Side-chain substitutions in a minibinder against Sigma 54 interacting domain protein

The target is Sigma 54 interacting domain protein.

Target sequence: MSEILSTKEETRDSSSTQSKPVLHAHNLTKVYKTGEVEVKALDGVDFQVFEHEMVVLLGESGSGKSTLLNILGGLDVATSGEVYFKDRLISSDSKGLLTSFRREHVGFVFQFYNLIPSLTALENVALVTEIAKNPIKPEEALDLVGLLPRKDHFPGQLSGGEQQRVAIARAIAKQPEILLCDEPTGALDHQTGILVLEAIEQVNRELGTATVVITHNTSVGGIADRVVTLRDGKVSDIQSNSNRLSPSELKW

Starting binder sequence: YSYEKFKLEVLFLFVDFLINGGEISKNIKEDLYKVLKVQEDYVSAEDVLKVIKEVEKLAKKVGSSNKEIIEKFIKNLYDLYEERKEKEEQ

A model of the two together, with the target as the first chain:
């Protein structure tokens, strides 16, 4: 669906004014130097994500997608360009600023769940909430991902999909404004991957968290408001979806 | 109150390294120094030692599955403590 929207955001959002992106990157470049060889992992990337928005970032291995996510999430700094969290510049040299940015505003989910095997599901989530400024209760976080009945299970008693849903609960329990997921279904079969995507979608819907999912799986793009494709460190395509699919509607 | 903020920042870094170890900055010492520098006027060597004990308590709860990251992090905290202690003795 296409309309004339240059200054009229209300045609898509009948009651809300879209103010500014939660994350907003301009001309990001990242260069790695290995001996005499330089590799541009990112080469002039623009990117943004809004509150309530679901973005899928597509790319092959080596496309720069993980590099982009790390910079957006404050795990790394770009060689040049700017990243803003709302109106706050976060892309320059202050690692102390990046630490508090990650602590307060960013949740991460990686392909490998990184649950602590000696802690229960509840204790894995509580590890994060005990040091958070304004957390939700660990039980509430587990309930959001459908795992409250499993709260006292250790990771060894949980399937891979269940472990990933605990990792999602852990990431969102501090109430971050941004959720960044790097291949969250990459180690999972189709059926189990759908459950994980449903948990991510539930969090995005219920909490309004700006959400970015990195994957090489083009079918996952169906759940997003926007699909941004990276190739060779550059944005090669941007597709908007007027109708997000539910994860159960995806055909892998 | 500065001690509480320092403690929370260090505990966050520890948890962050446990969870995201391979994906986070490979220079734990640099990250810890930046956290201390922000709080420099308010955090004593004794405060650093208290935070080390908090990290060690949490590390015992975590167990041996993350041993390498835990040992590396705690070593850097002790290095920070010794540097701060030496500075205060001058």
């Amino acid at each position: 669906m296409s309309e004339i929207l240059s200054t009229k955001e209300e045609t898509r959002d009948s009651s809300s004014t879209q103010s500014k992106p939660v994350l907003h990157a301009h001309n990001l470049t990242k260069v790695y130097k290995t001996g005499e060889v330089e590799v541009k992992a990112l080469d002039g990337v623009d990117f943004q994500v809004f509150e309530h928005e679901m973005v899928v970032l597509l790319g092959e291995s080596g496309s720069g997608k993980s590099t982009l996510l790390n910079i957006l999430g404050g795990l790394d700094v770009a060689t040049s360009g700017e990243v803003y969290f709302k109106d706050r510049l976060i892309s320059s040299d202050s690692k102390g600023l990046l630490t508090s940015f990650r602590r307060e505003h960013v949740g991460f989910v990686f392909q490998f769940y990184n649950l602590i095997p000696s802690l229960t599901a509840l204790e894995n989530v509580a590890l994060v909430t005990e040091i958070a400024k304004n957390p939700i209760k660990p039980e509430e976080a587990l309930d959001l991902v459908g795992l409250l009945p499993r709260k006292d299970h250790f990771p060894g008693q949980l399937s891979g999909g269940e472990q990933q849903r605990v990792a999602i609960a852990r990431a969102i329990a501090k109430q971050p404004e941004i959720l960044l997921c790097d291949e969250p279904t990459g180690a999972l079969d189709h059926q189990t991957g759908i459950l994980v995507l449903e948990a991510i979608e539930q969090v995005n819907r219920e909490l309004g968290t700006a959400t970015v999912v990195i994957t090489h799986n083009t079918s996952v793009g169906g759940i997003a408001d926007r699909v941004v494709t990276l190739r060779d460190g550059k944005v090669s395509d941007i597709q908007s979806n007027s109708n997000r699919l539910s994860p159960s509607e995806l055909k892998w | 109150y500065s001690y509480e903020k320092f403690k929370l920042e260090v505990l966050f870094l520890f948890v962050d390294f446990l969870i995201n170890g391979g994906e986070i900055s490979k220079n734990i010492k640099e990250d810890l120094y930046k956290v201390l520098k922000v709080q420099e006027d308010y955090v004593s060597a004794e405060d650093v030692l208290k935070v080390i004990k908090e990290v060690e308590k949490l590390a015992k709860k975590v167990g041996s599955s993350n041993k390498e990251i835990i040992e590396k992090f705690i070593k850097n905290l002790y290095d920070l403590y010794e540097e701060r202690k030496e500075k205060e003795e001058q």

All structures and binding effects described here are computed rather than measured.

The first variant changes binder Glu9 to Asp and Val15 to Ile, both in helix 1. Glu9 forms a salt bridge with target Arg103, and Val15 rests against target Leu127 and Ile131. Benchmarked against the starting design, the variant ranks far higher for predicted binding and becomes the incumbent, the design to beat. Asp9 keeps the bridge and adds packing against target Thr99 and Ser100, while Ile15 meets the same hydrophobic pair with a larger side chain. Either could improve the fit.

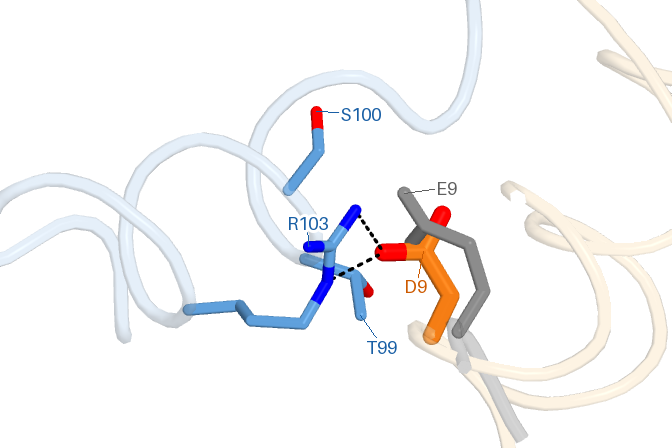
Glu9 to Asp beside target Thr99, Ser100 and Arg103, with the old side chain gray, the new one orange and target residues blue. Dashes in these pictures mark polar contacts in a single prediction; the discussion ignores those that don't recur across predictions.

Next come Ile15 to Ala and Ile24 to Val. Ile15 covers target Leu127 and Ile131, and loop residue Ile24 lies against target Leu75 and Phe110. The pair is predicted to be unfavorable for binding and is dropped. Ala15 reaches only Leu127, and Val24 has no lasting contact, suggesting that these hydrophobic surfaces need longer side chains.

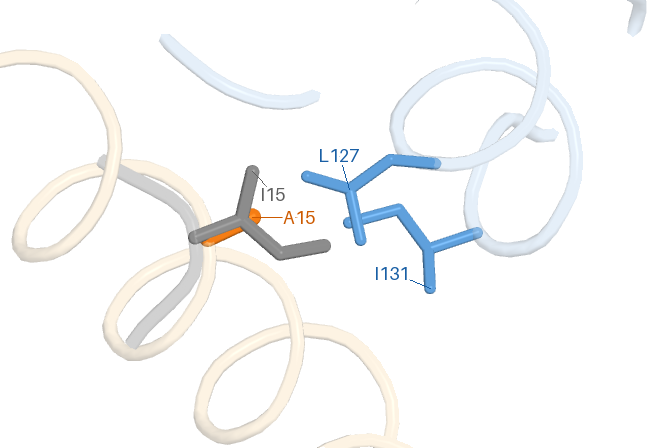
Ile15 to Ala, with target Leu127 and Ile131.

Leu8 to Trp, in helix 1, accompanies Val62 to Gln, in helix 3. Leu8 touches target Arg103 and Ile131, while the Val62 backbone hydrogen-bonds to target Ser118. With the incumbent as the baseline, these substitutions sharply lower predicted affinity and are discarded. The binder shifts, Trp8 retains only Ile131, and Gln62 merely grazes target Ile116 and Ser118. The bulky indole or the lost hydrogen bond could be responsible.

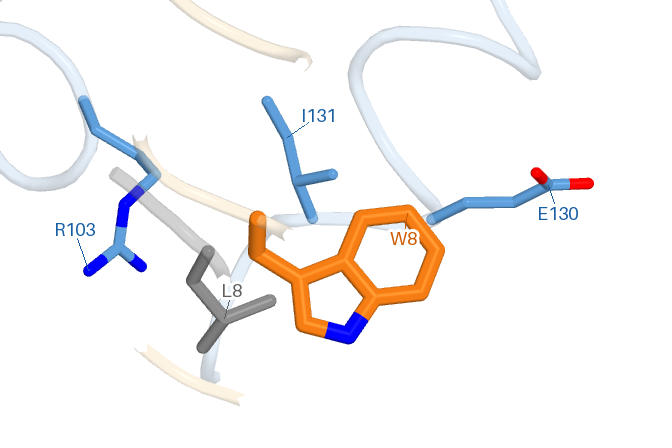
Leu8 to Trp, with target Arg103, Glu130 and Ile131.

Another variant combines Asp16 to Glu, in helix 1, with Lys34 to Asp, in helix 2. In the incumbent, Asp16 has no stable contact and Lys34 forms a salt bridge with target Asp93. The variant ranks higher for predicted binding, and both substitutions are kept. The longer Glu16 reaches target Arg102 to form a salt bridge, and Asp34 lies against target Lys95. Acids plausibly suit these basic neighbors, though the two effects cannot be separated.

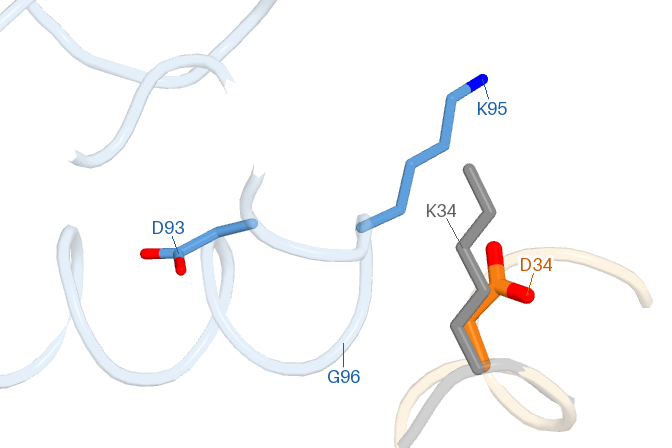
Lys34 to Asp, with target Asp93, Lys95 and Gly96.

Ser25 to Phe is then paired with Asp34 to Ala. Loop residue Ser25 has no regular partner, while Asp34 touches target Lys95. The combination is computed to be favorable for binding and becomes the incumbent. Phe25 settles against target Leu75 and Arg102, Ala34 stays beside Lys95, and binder Glu30 and Asp31 gain salt bridges to that lysine. The ring probably buries additional surface, but alanine may also contribute.

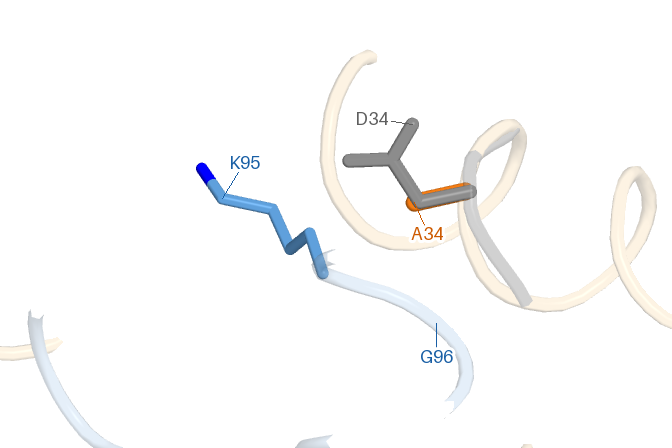
Asp34 to Ala, with target Lys95 and Gly96.

Back in helix 1, the substitutions are Leu8 to Asp and Leu13 to Thr. Leu8 contacts target Arg103 and Ile131, whereas Leu13 only brushes target Thr99. Together they keep predicted affinity near baseline, so the incumbent stays. Asp8 holds Arg103 but loses Ile131, and Thr13 remains marginal. Neither leucine appears essential.

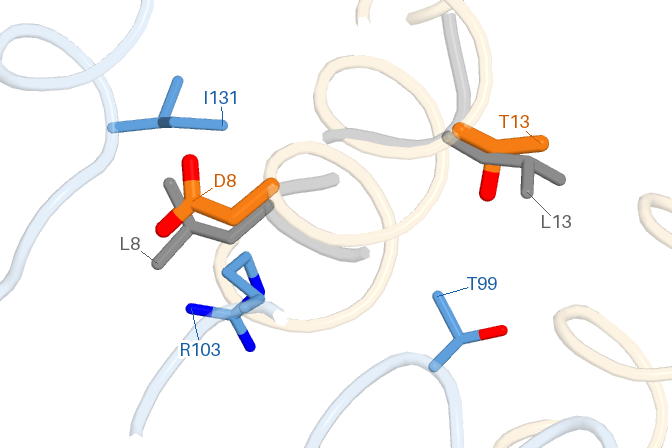
Leu8 to Asp and Leu13 to Thr, with target Thr99, Arg103 and Ile131.

Now consider Phe12 to Arg with Lys61 to Gly. Phe12, in helix 1, nestles against target Arg102, Arg103 and Ile131; Lys61, in helix 3, forms a salt bridge with target Glu130. Benchmarked against the incumbent, this variant ranks far lower for predicted binding and is set aside. The binder moves, Arg12 loses Arg102 despite gaining a hydrogen bond to the Ile131 backbone, and Gly61 just skims target Pro117. A positive charge among arginines may be costly, and glycine may loosen the helix.

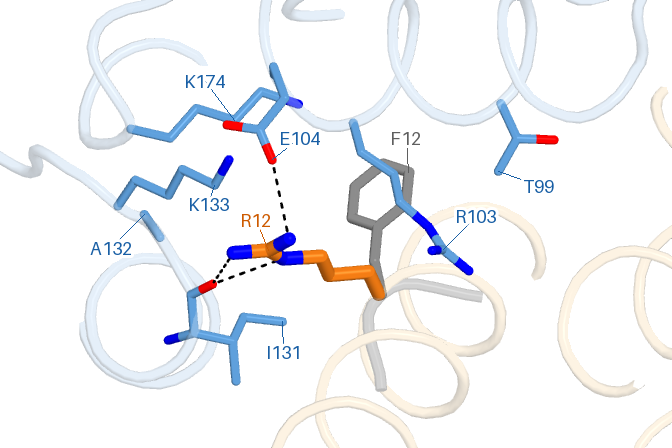
Phe12 to Arg, with target residues including Arg103, Ile131 and Lys174.

Leu8 to Asp returns alongside Ala34 to Asn. Leu8 sits against target Arg103 and Ile131, and Ala34 against target Lys95. The pair is predicted to be roughly neutral for binding and is not retained. Asp8 touches only Arg103, and Asn34 still meets Lys95. Binder Glu30 and Asp31 lose their bridges to that lysine, which suggests those bridges contribute little.

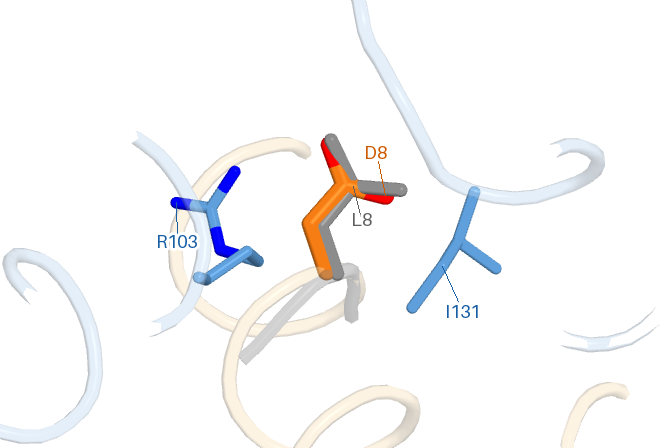
Leu8 to Asp, with target Arg103 and Ile131.

Leu8 to Val comes with Glu30 to Gln, in helix 2. Leu8 spans target Arg103 and Ile131, and Glu30 pairs with the charge of target Lys95. Modelled affinity stays about at baseline, leaving the incumbent in place. Val8 gives up Ile131, and Gln30 rests against Lys95 without a salt bridge. Both lost interactions again look dispensable.

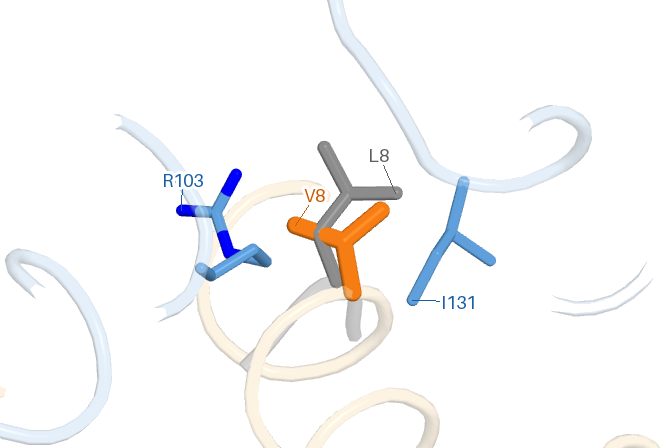
Leu8 to Val, with target Arg103 and Ile131.

The following variant carries Glu30 to Lys and Ala34 to Lys. Both original residues meet target Lys95, through a salt bridge and packing respectively. Against the incumbent, it ranks lower for predicted binding and is dropped. Lys30 finds no lasting partner, Lys34 bridges to target Asp93, binder Asp31 loses its bridge to Lys95, and binder Asp9 loses its hydrogen bond to target Ser100. Since losing the Lys95 bridges is tolerated elsewhere, repulsion or crowding near that lysine is a likelier cause.

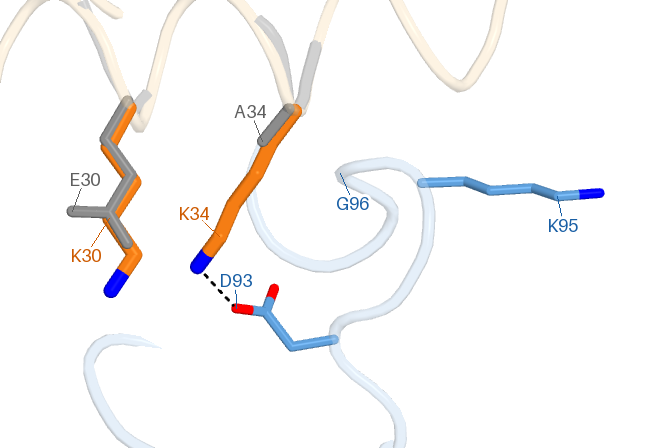
Glu30 to Lys and Ala34 to Lys, with target Asp93, Lys95 and Gly96.

Also in helix 2 are Ala34 to His and Val38 to Gln. Ala34 adjoins target Lys95, and Val38 lies over target Gly96 and Leu97. The substitutions are expected to be unfavorable for binding, and neither is kept. Both new residues preserve those contacts, and Gln38 adds a hydrogen bond to target Ser94, so the contacts do not explain the decline.

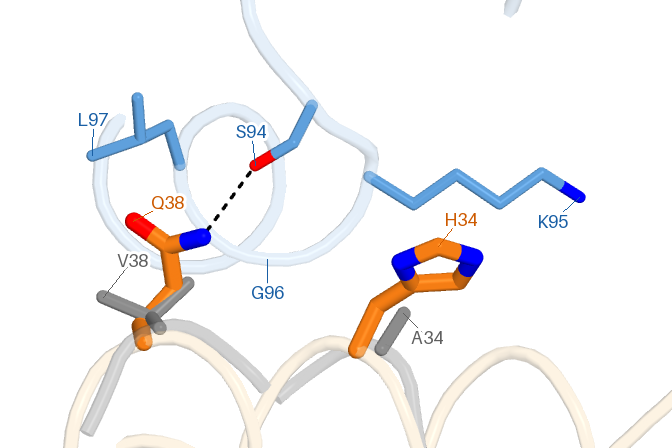
Ala34 to His and Val38 to Gln, with target Ser94, Lys95, Gly96 and Leu97.

Phe12 to Tyr is combined with Lys61 to Phe. Phe12 contacts target Arg102, Arg103 and Ile131, and Lys61 bridges to target Glu130. With the incumbent as the baseline, predicted affinity is about level, and the pair is not adopted. Tyr12 preserves the ring's packing and hydrogen-bonds to target Lys174, while Phe61 trades the bridge for packing against target Leu119, Glu123 and Leu127. Keeping an aromatic ring at position 12 may be what preserves the fit.

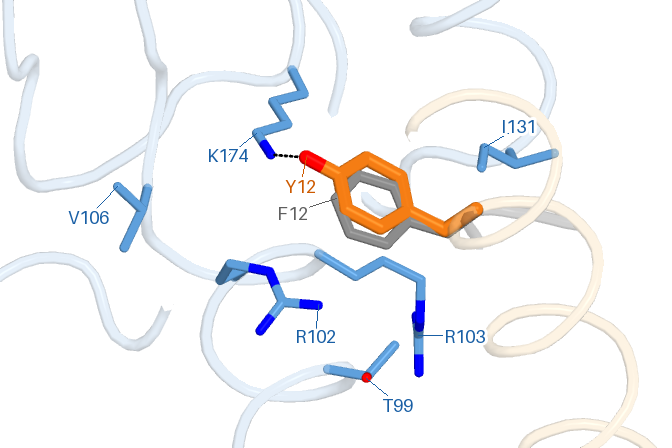
Phe12 to Tyr, with target residues including Arg102, Arg103, Ile131 and Lys174.

Ile28 to Ala and Ala34 to Glu both fall in helix 2. Ile28 makes no persistent target contact, and Ala34 touches target Lys95. Benchmarked against the incumbent, the variant ranks lower for computed binding and is discarded. Ala28 likewise lacks a partner and Glu34 still touches Lys95, so the contacts offer no explanation. Ile28 might support the binder's own fold.

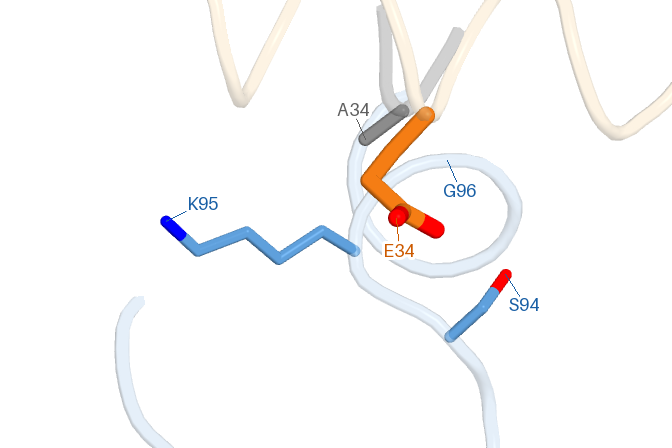
Ala34 to Glu, with target Ser94, Lys95 and Gly96.

In helix 1, Lys5 to His joins Leu8 to Phe. Lys5 hydrogen-bonds to target Ser100, and Leu8 meets target Arg103 and Ile131. The pair is predicted to be about neutral for binding, and the incumbent stands. His5 only brushes target Ser100, Arg103 and Glu104, while Phe8 keeps leucine's partners. Both positions seem permissive.

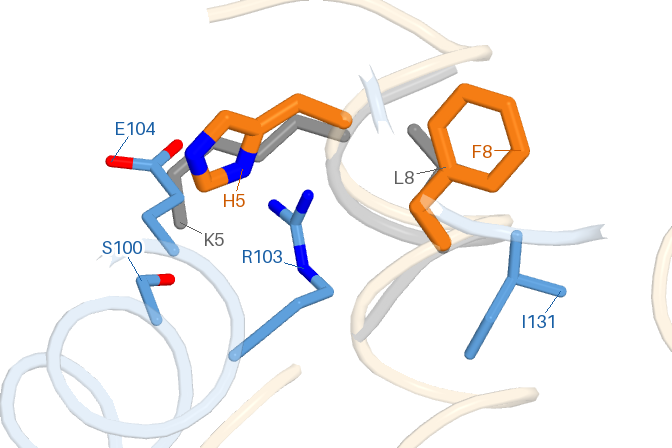
Lys5 to His and Leu8 to Phe, with target Ser100, Arg103, Glu104 and Ile131.

The best design overall carries Glu9 to Asp, Val15 to Ile, Asp16 to Glu, Ser25 to Phe and Lys34 to Ala. It ranks far above the start for predicted binding, with a confidently modelled interface.

Final binder sequence: YSYEKFKLDVLFLFIEFLINGGEIFKNIKEDLYAVLKVQEDYVSAEDVLKVIKEVEKLAKKVGSSNKEIIEKFIKNLYDLYEERKEKEEQ

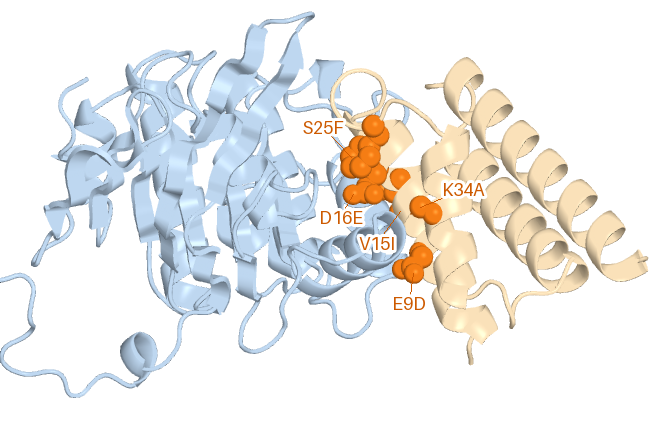
The whole final complex, with the target pale blue, the binder pale orange and side chains that differ from the start as orange spheres.

Against this target, the predictions favor hydrophobic packing flanked by acids. The packing comes from an aromatic ring at binder position 12 against target Arg102, Arg103 and Ile131, isoleucine at 15 against target Leu127 and Ile131, and isoleucine at 24 and phenylalanine at 25 around target Leu75. Binder Asp9 and Glu16 complement target Arg103 and Arg102 respectively. A small residue at binder position 34 and valines at 38 and 62 are also favored, while position 8 accepts varied side chains.

The predictions discourage trimming binder positions 15, 24 and 28, placing lysines near target Lys95, and introducing Trp8, Arg12 or Gly61 into the binder. Because every variant changes a pair of residues, each single-position preference remains an inference.